Biochemist: The target is an OmpA-like domain-containing protein from Alphaproteobacteria: MSARAVLAATLGAGLLAGCASSSVSLLQDAGGGTGAVAVLDAETESELGALTEANTQARLGGGALSVRPADASRYADLMAWLPAPPRVYVMYFKLGTTELDPGSQPVLAALREIVNERSDVQITGHTDTVGASDANDRLSLDRAVEIRAALVRLGLPLANAKVSGRGERELLLPTADGVAEPANRRVEVIVR

The starting nanobody, numbered sequentially along its chain, is: QVQLQESGGGLVQAGGSLRLSCAASGNTSRIIFMGWYRQAPGKERELVASITSGGRTNYADSVKGRFTISRDNAKNTVYLQMNSLKPEDTAVYYCAAIYRIGFPSGASGGIYEYYWGQGTQVTVSS

This is the structural model for those sequences.
């Protein structure tokens, strides 16, 4: 079936005759995540279909949306231009403190070898879900400040690195409220 | 390198059951978390169930008592057993994993990487 006939049937033949075919590809991001793309009828705004699976492609102009696997190799050059996904360096703390767990010292050492003056560094503190939210907001920020200070003491150019505290709002390992989870009592250092 | 391959989706009548599988490639001893998320049309992706390397499980309130997450370490595979399915369970289901890389197993912390599968459709007819 010629693609020319389909759009002409829905909108009027003269406007759509001879159009080149179009497609939309939904690609997986570097971390493996996806979004979704909805295709709408231009006049009614009703949904004709959607891409919701990574590495799929929809061909437009056929009336009904046809979805097929995307050939990711066609986009390899474009994907190579995208920045690498951020690396997340995770360090843990002794309960209720800003004291780094000794087992996390190697992560600090690794950061010393990776971070330079061109690096964009973001330091975010976290807690588990035990305790008051406002106390956890303060503790999480204090943890981030302590890690920045530690990195500066190691000689890294991070005195002005952005720090923040997220309290218990961004768990590494999901738990219910009021659950002690050591893996959530952490600082994340993101190096871009 | 690391790939998560989902399977087991499909069409099922309300009240029925499905079992989703997620096979992980690469060095699976580095996995600290695997979970199932779902996204219905027009909605945000939500956590359904998760399991840590230590075996701790977590479930969304909407699926507690109906869904069970489990892991087969020999096959590097995580399963989601979905019983008593309802039309509102209709969604694309995604496997996700967090890998801890770059450090010995005895160290705390590390470099963490997040991976997602391609998704598998689950449709529950009324």
């Amino acid at each position: 079936m010629s693609a020319r006939a389909v759009l002409a049937a829905t909108l009027g033949a003269g406007l759509l005759a001879g159009c080149a075919s179009s497609s939309v590809s939904l690609l997986q991001d570097a971390g493996g995540g996806t979004g979704a793309v909805a295709v709408l009828d231009a006049e009614t705004e009703s949904e004709l279909g959607a891409l919701t699976e990574a590495n799929t492609q929809a061909r437009l102009g056929g009336g009904a949306l046809s979805v097929r696997p995307a050939d990711a190799s066609r986009y390899a050059d474009l994907m190579a231009w995208l920045p690498a996904p951020p690396r997340v360096y995770v360090m843990y703390f002794k309960l209720g403190t800003t004291e780094l767990d000794p087992g996390s010292q190697p992560v600090l050492a690794a950061l010393r070898e990776i971070v330079n003056e061109r690096s964009d560094v973001q330091i975010t503190g976290h807690t588990d879900t035990v305790g008051a939210s406002d106390a956890n907001d303060r503790l999480s920020l204090d943890r981030a400040v302590e890690i920045r200070a530690a990195l500066v003491r190691l000689g890294l150019p991070l005195a002005n690195a952005k720090v923040s505290g997220r309290g218990e709002r961004e768990l590494l390992l999901p738990t219910a409220d009021g659950v002690a989870e050591p893996a959530n009592r952490r600082v994340e250092v993101i190096v871009r | 390198q690391v790939q998560l391959q989902e399977s087991g989706g499909g069409l099922v009548q309300a009240g029925g059951s499905l079992r989703l599988s997620c096979a992980a490639s690469g060095n699976t001893s580095r996995i600290i978390f695997m979970g199932w998320y779902r996204q219905a049309p027009g909605k945000e992706r939500e956590l359904v169930a998760s399991i840590t390397s230590g075996g701790r499980t977590n479930y969304a309130d909407s699926v507690k008592g109906r869904f069970t997450i489990s892991r087969d370490n020999a096959k590097n595979t995580v399963y989601l057993q979905m019983n008593s399915l309802k039309p509102e369970d209709t969604a694309v289901y995604y496997c996700a994993a967090i890998y801890r890389i770059g450090f010995p197993s005895g160290a705390s912390g590390g470099i963490y990487e997040y991976y997602w599968g391609q998704g598998t459709q689950v449709t529950v007819s009324s």

Structural biologist: All structures and binding effects here are computed, not measured, and may be mistaken.

Biochemist: What does Tyr115Phe do in the binder's CDR3?

Structural biologist: It is predicted to diminish binding. Tyr115 only grazes the target's Gly31, yet removing its hydroxyl leaves no reliable model of the complex. So faint a contact doesn't explain the loss. Tyrosine stays.

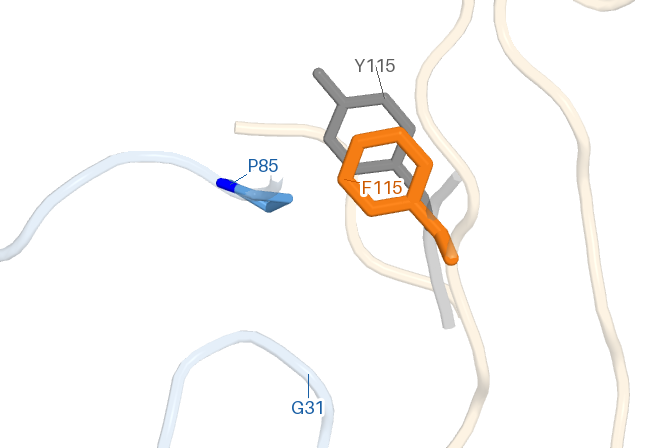
Tyr115Phe near target Gly31 and Pro85, with the old side chain gray, the new one orange and target residues blue. The close-ups each come from a single predicted structure, whose polar contacts are dashed; the text goes by what most predictions agree on, which may be fewer bonds.

Biochemist: And Ile98Trp, in the same loop?

Structural biologist: Predicted affinity is lower, so isoleucine remains. Ile98 rests against the target's Leu172, a good hydrophobic match. The tryptophan candidate cannot be placed with confidence, perhaps because its double ring needs too much room.

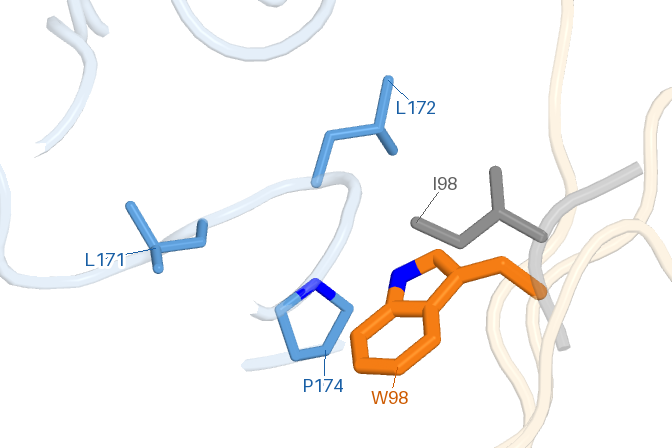
Ile98Trp with target Leu171, Leu172 and Pro174.

Biochemist: How does Ala107Tyr fare?

Structural biologist: It is a much poorer predicted binder and is dropped. This CDR3 alanine just brushes the target's Gly103, and with tyrosine no convincing binding arrangement emerges. There may be space here for a methyl group but not an aromatic ring.

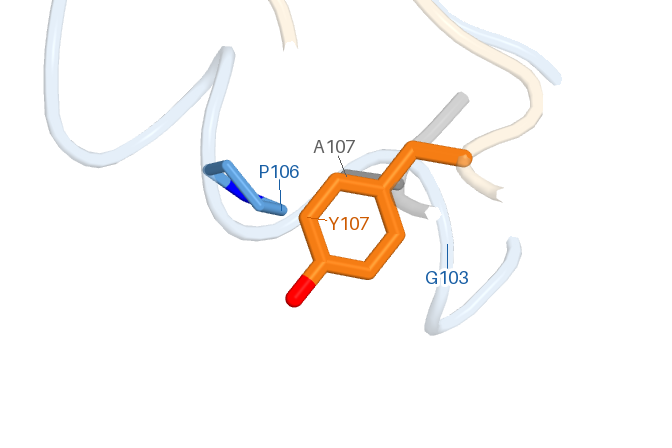
Ala107Tyr beside target Gly103 and Pro106.

Biochemist: What about Tyr114Lys?

Structural biologist: Predicted binding is improved, making this the best design so far. Tyr114, in CDR3, has only glancing contacts with the target's Gly31, Leu172 and Glu188. Lysine finds no consistent partner, and the nanobody shifts on the target. Although the mutation adds a positive charge, no stable salt bridge from it accounts for the gain.

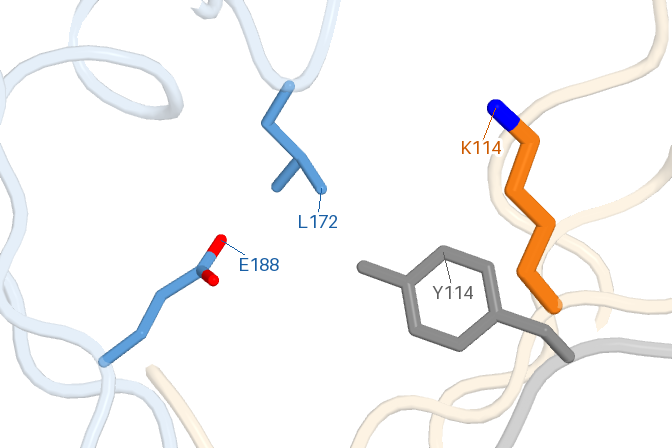
Tyr114Lys with target Leu172 and Glu188.

Biochemist: With Lys114 carried forward, what does Thr52Asp do in CDR2?

Structural biologist: Predicted binding is essentially unchanged, so threonine stays. Aspartate gives up threonine's packing against the target's Leu173. As the binder moves, its Phe33 also leaves Leu173, and its Ser108 loses contacts with target Tyr92 and Gly103. In exchange, binder Arg45 and Tyr94 reach target Gln28, and binder Glu113 meets target Arg87. These changes may cancel out.

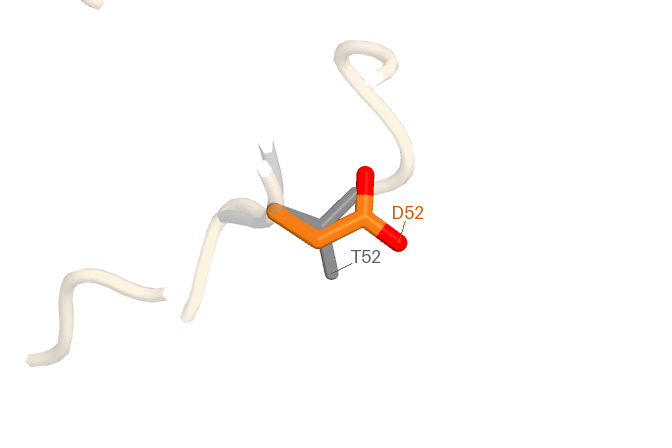
Thr52Asp, with the old binder laid onto the new pose and no target residue close enough to draw.

Biochemist: How about Ile32Phe + Gly110Asp?

Structural biologist: The pair is predicted to diminish binding, and neither is kept. In CDR1, Phe32 packs against the target's Leu172 and Leu173, which isoleucine only skimmed. In CDR3, Asp110 retains glycine's backbone hydrogen bond to target Val90 and adds contact with Tyr92. But the binder shifts: its Glu113 and Tyr115 gain target Pro85, while its Phe33, Leu47 and Ile98 lose contacts along target Leu172 to Pro174. That lost hydrophobic packing may outweigh the gains, though neither mutation can be blamed alone.

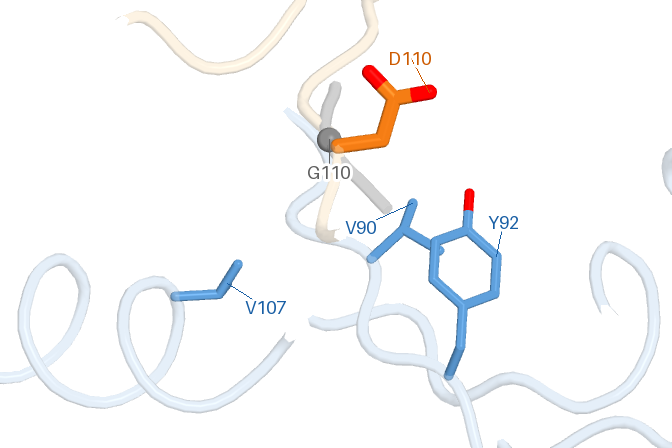
Gly110Asp among target Val90, Tyr92 and Val107.

Biochemist: What happens with Tyr112Gly?

Structural biologist: Predicted affinity is far lower, and tyrosine stays. This CDR3 residue pairs its backbone with the target's strand at Val88, lays its ring against Val90 and Leu172, and hydrogen-bonds to Tyr92. Glycine yields no dependable complex, probably because it removes the ring and loosens the backbone.

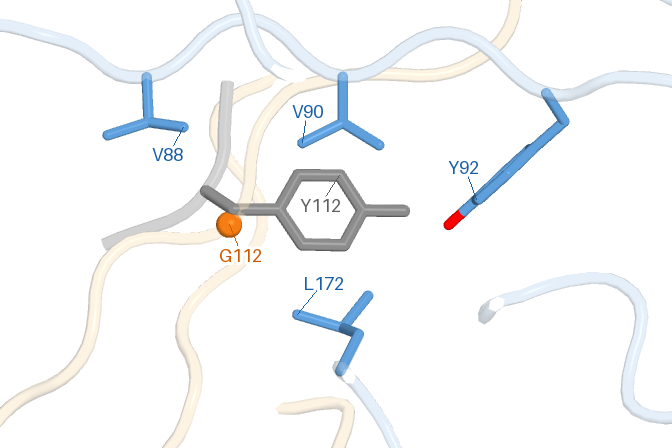
Tyr112Gly laid onto the earlier design's pose, with target Val88, Val90, Tyr92 and Leu172.

Biochemist: And Gly109Tyr, nearby in CDR3?

Structural biologist: Predicted binding is sharply reduced, so glycine is retained. Gly109 lightly touches the target's Val90, Tyr92, Ser104 and Val107, whereas the tyrosine candidate has no trustworthy placement. The loop may run too close to the target here to admit a large side chain.

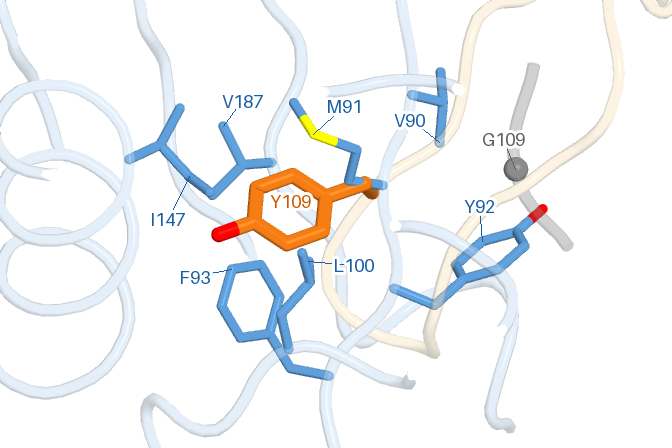
Gly109Tyr laid onto the earlier design's pose, with target residues including Val90, Met91, Tyr92 and Phe93.

Biochemist: What does Tyr112Arg give?

Structural biologist: A far poorer predicted binder, which is set aside. Tyrosine's contacts with the target's Val88, Val90, Tyr92 and Leu172 give way to an uncertain complex. Arginine is long, but its charged, flexible side chain is presumably no substitute for an aromatic ring on this largely hydrophobic patch.

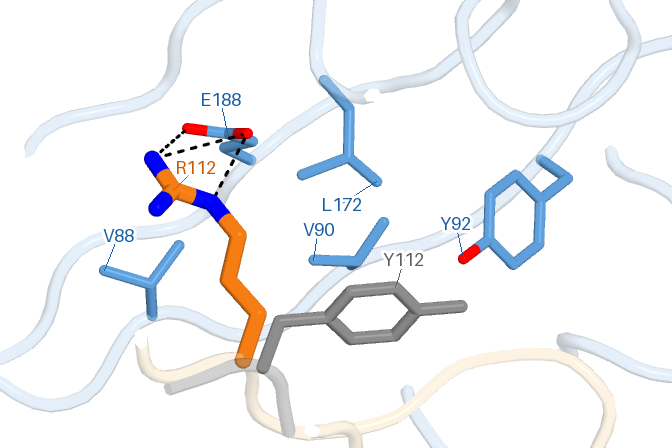
Tyr112Arg with target Val88, Val90, Tyr92, Leu172 and Glu188.

Biochemist: How does Gly110Leu compare?

Structural biologist: It is predicted to boost binding and joins Lys114 in the best design so far. Leu110 keeps the backbone hydrogen bond to the target's Val90 and now packs against that valine too, plausibly reinforcing the strand pairing with a hydrophobic contact.

The binder also repositions. Its Gln1 bonds to the backbone of target Leu82, and its Arg45 and Tyr94 engage target Gln28. Meanwhile its Phe33 and Ile98 release target Leu173 and Leu172, and its Arg56 loses a salt bridge to target Glu181, so the effect may not be purely local.

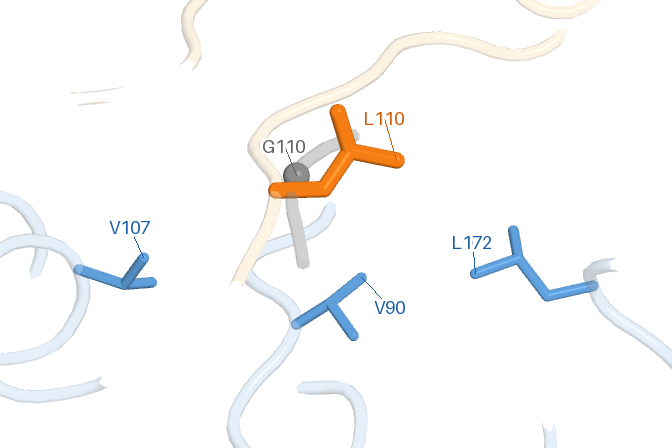
Gly110Leu with target Val90, Val107 and Leu172.

Biochemist: On that design, what about Glu113Asp + Lys114Arg?

Structural biologist: Predicted affinity is much lower, and both are discarded. In CDR3, Glu113 packs and forms a salt bridge with the target's Arg87, while Lys114 grazes target Ala30, Gly31 and Pro85. Both charges are preserved, yet the candidate has no reliable bound position. Aspartate may be too short to reach Arg87, but the new arginine could also contribute.

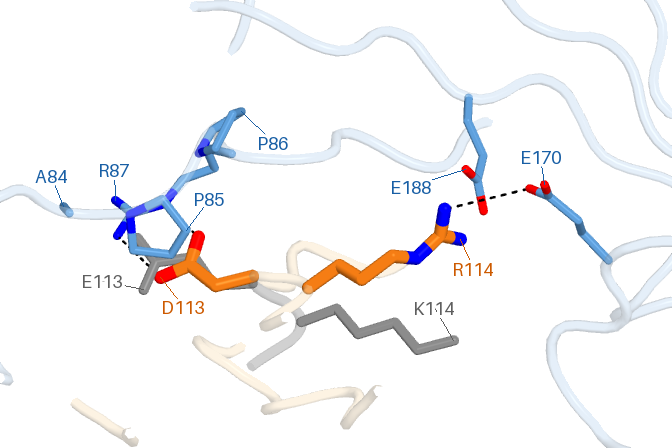
Glu113Asp + Lys114Arg with target residues including Pro85, Arg87 and Glu188.

Biochemist: And Ser108Thr?

Structural biologist: Predicted binding is about the same, so the mutation isn't adopted here. Ser108, in CDR3, hydrogen-bonds to the target's Asp101 and Ser104 and pairs backbones with Gly103. Threonine keeps only the Asp101 bond, and binder Gln1 and Gln118 lose bonds to the target's backbone. The contacts don't explain why this costs so little.

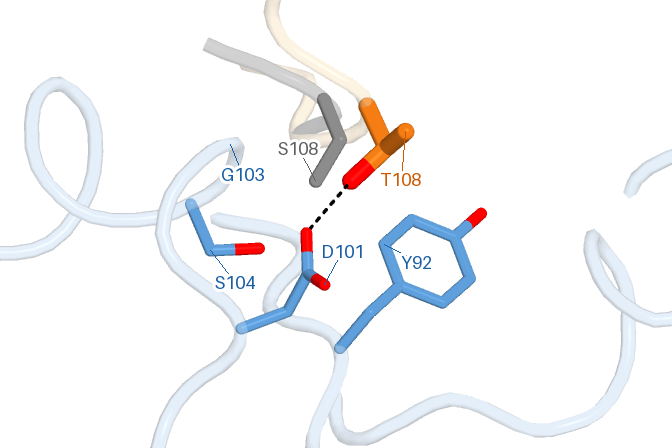
Ser108Thr with target Tyr92, Asp101, Gly103 and Ser104.

Biochemist: What is the effect of Lys114Thr?

Structural biologist: Predicted binding is reduced, and lysine stays. Like lysine, threonine scarcely meets the target's Gly31 and Pro85. Elsewhere, binder Ile111 gains target Val107, but binder Gln1 loses target Leu82, and binder Arg45 and Tyr94 lose target Gln28. Position 114 may therefore act indirectly, through contacts made by other residues.

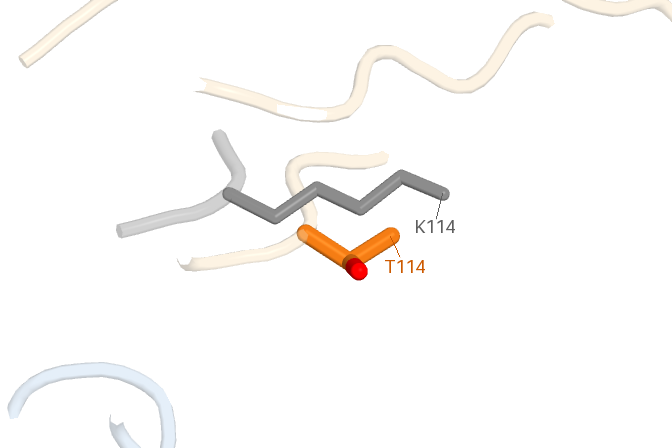
Lys114Thr, with no target residue near enough to be drawn.

Biochemist: What does Ala107Tyr do now that Leu110 and Lys114 are present?

Structural biologist: It is again predicted to diminish binding greatly, so alanine remains. Alanine still only brushes the target's Gly103, and tyrosine again leaves the complex unresolved. The same result in two backgrounds suggests that a residue with little contact can still face a size limit.

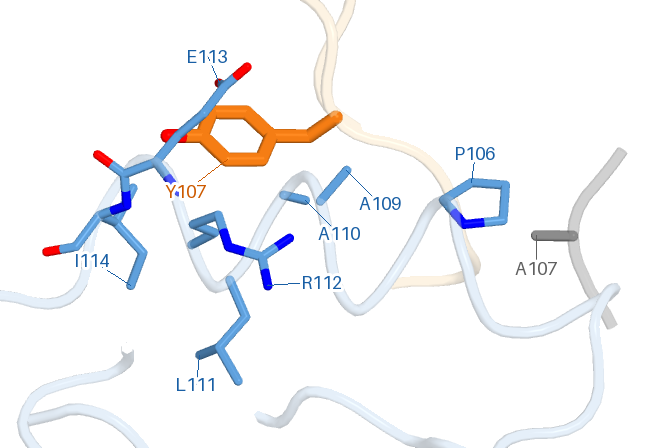
Ala107Tyr laid onto the earlier design's pose, with target residues including Pro106, Ala110 and Glu113.

Biochemist: How about Ser50Pro + Ser108Arg?

Structural biologist: That candidate is a much poorer predicted binder and goes no further. Ser50, in CDR2, just reaches the target's Pro174, while Ser108 bonds to target Asp101, Gly103 and Ser104. With both replaced, no credible arrangement is found. Proline could distort the binder's backbone, or arginine could crowd a compact polar site, but their effects can't be separated.

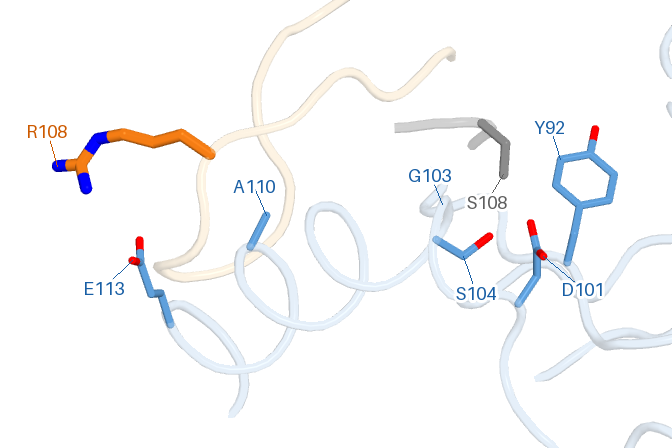
Ser108Arg laid onto the earlier design's pose, with target residues including Asp101, Gly103 and Ser104.

Biochemist: And Phe33Leu + Asn58Lys?

Structural biologist: Predicted binding is greatly reduced, so neither is kept. Phe33 in CDR1 and Asn58 in CDR2 both lie against the target's Pro174, and the double mutant can't be confidently positioned. Aromatic rings pack well on proline, so losing one may matter, as may adding a long, charged lysine.

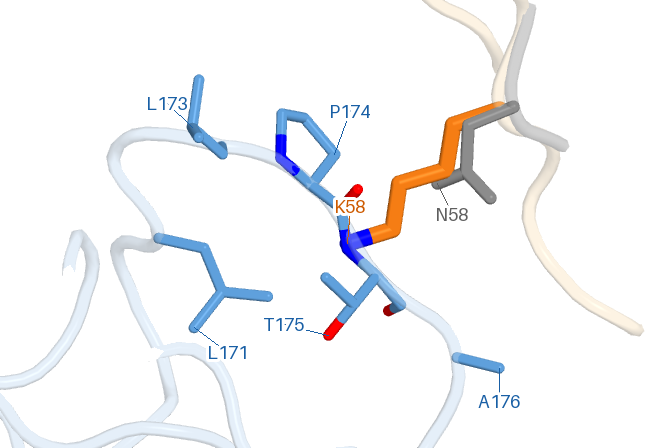
Asn58Lys laid onto the earlier design's pose, with target residues including Leu173, Pro174 and Thr175.

Biochemist: What about Phe103Pro + Ser108Thr?

Structural biologist: Predicted affinity is far higher, and both mutations are kept. The binder's Phe103, in CDR3, originally touched the target helix carrying Pro106 and Val107, but has no stable contact in the best design so far. Proline packs against both residues. Thr108 sits against target Gly103 and bonds to its backbone, without serine's bonds to Asp101 and Ser104. Elsewhere, binder Arg56 regains its salt bridge to target Glu181, binder Ile111 meets target Val107, and the backbone of binder Gly42 bonds to target Glu53.

Ser108Thr alone made little difference, which points to proline, by itself or together with threonine. Its rigid ring may hold the loop in a shape that suits the helix.

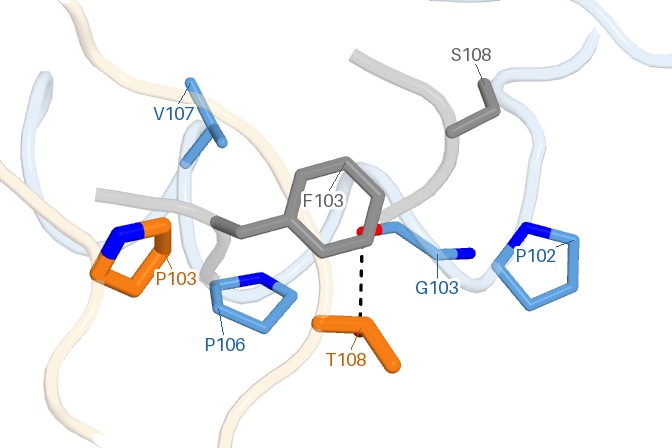
Phe103Pro + Ser108Thr, with the old binder laid onto the new pose, near target Pro102, Gly103, Pro106 and Val107.

Biochemist: Which design comes out best overall?

Structural biologist: The one carrying Phe103Pro + Ser108Thr + Gly110Leu + Tyr114Lys, a far better predicted binder than the start, with a confidently modelled interface. Its sequence is: QVQLQESGGGLVQAGGSLRLSCAASGNTSRIIFMGWYRQAPGKERELVASITSGGRTNYADSVKGRFTISRDNAKNTVYLQMNSLKPEDTAVYYCAAIYRIGPPSGATGLIYEKYWGQGTQVTVSS

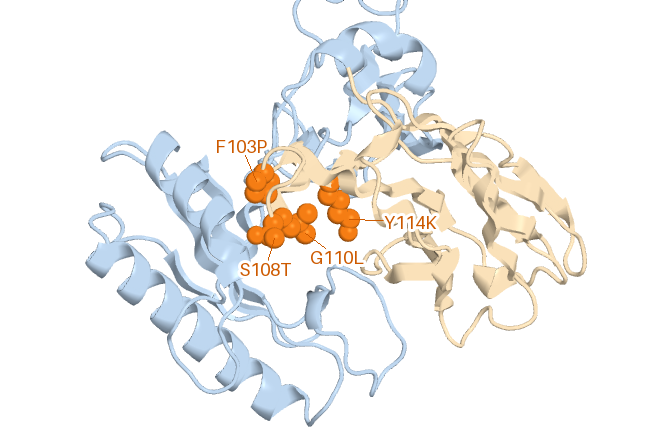
The whole final complex, with the target pale blue, the binder pale orange and side chains that differ from the start as orange spheres.

Biochemist: So what does this target want from a binder?

Structural biologist: The predictions favor a CDR3 that pairs its backbone with the target's strand at Val88 and Val90 and covers it with hydrophobic side chains: Leu110, Ile111 and the aromatic Tyr112. Alongside, the binder's Glu113 supplies a negative charge for target Arg87. Against the target's helix, they favor proline at binder position 103, small residues at 107 and 109, and serine or threonine at 108. Lysine is preferred at 114 and tyrosine at 115, for less obvious reasons.

Beyond CDR3, the binder's Phe33, Leu47 and Asn58 pack around target Pro174, its Arg56 pairs with target Glu181, and its framework meets the target loop around Gln28.

The predictions argue against bulky aromatics at binder positions 98, 107 and 109, and against giving up the ring at 112. They also suggest caution in shortening Glu113 or altering the residues that face target Pro174, although that evidence comes only from paired mutations.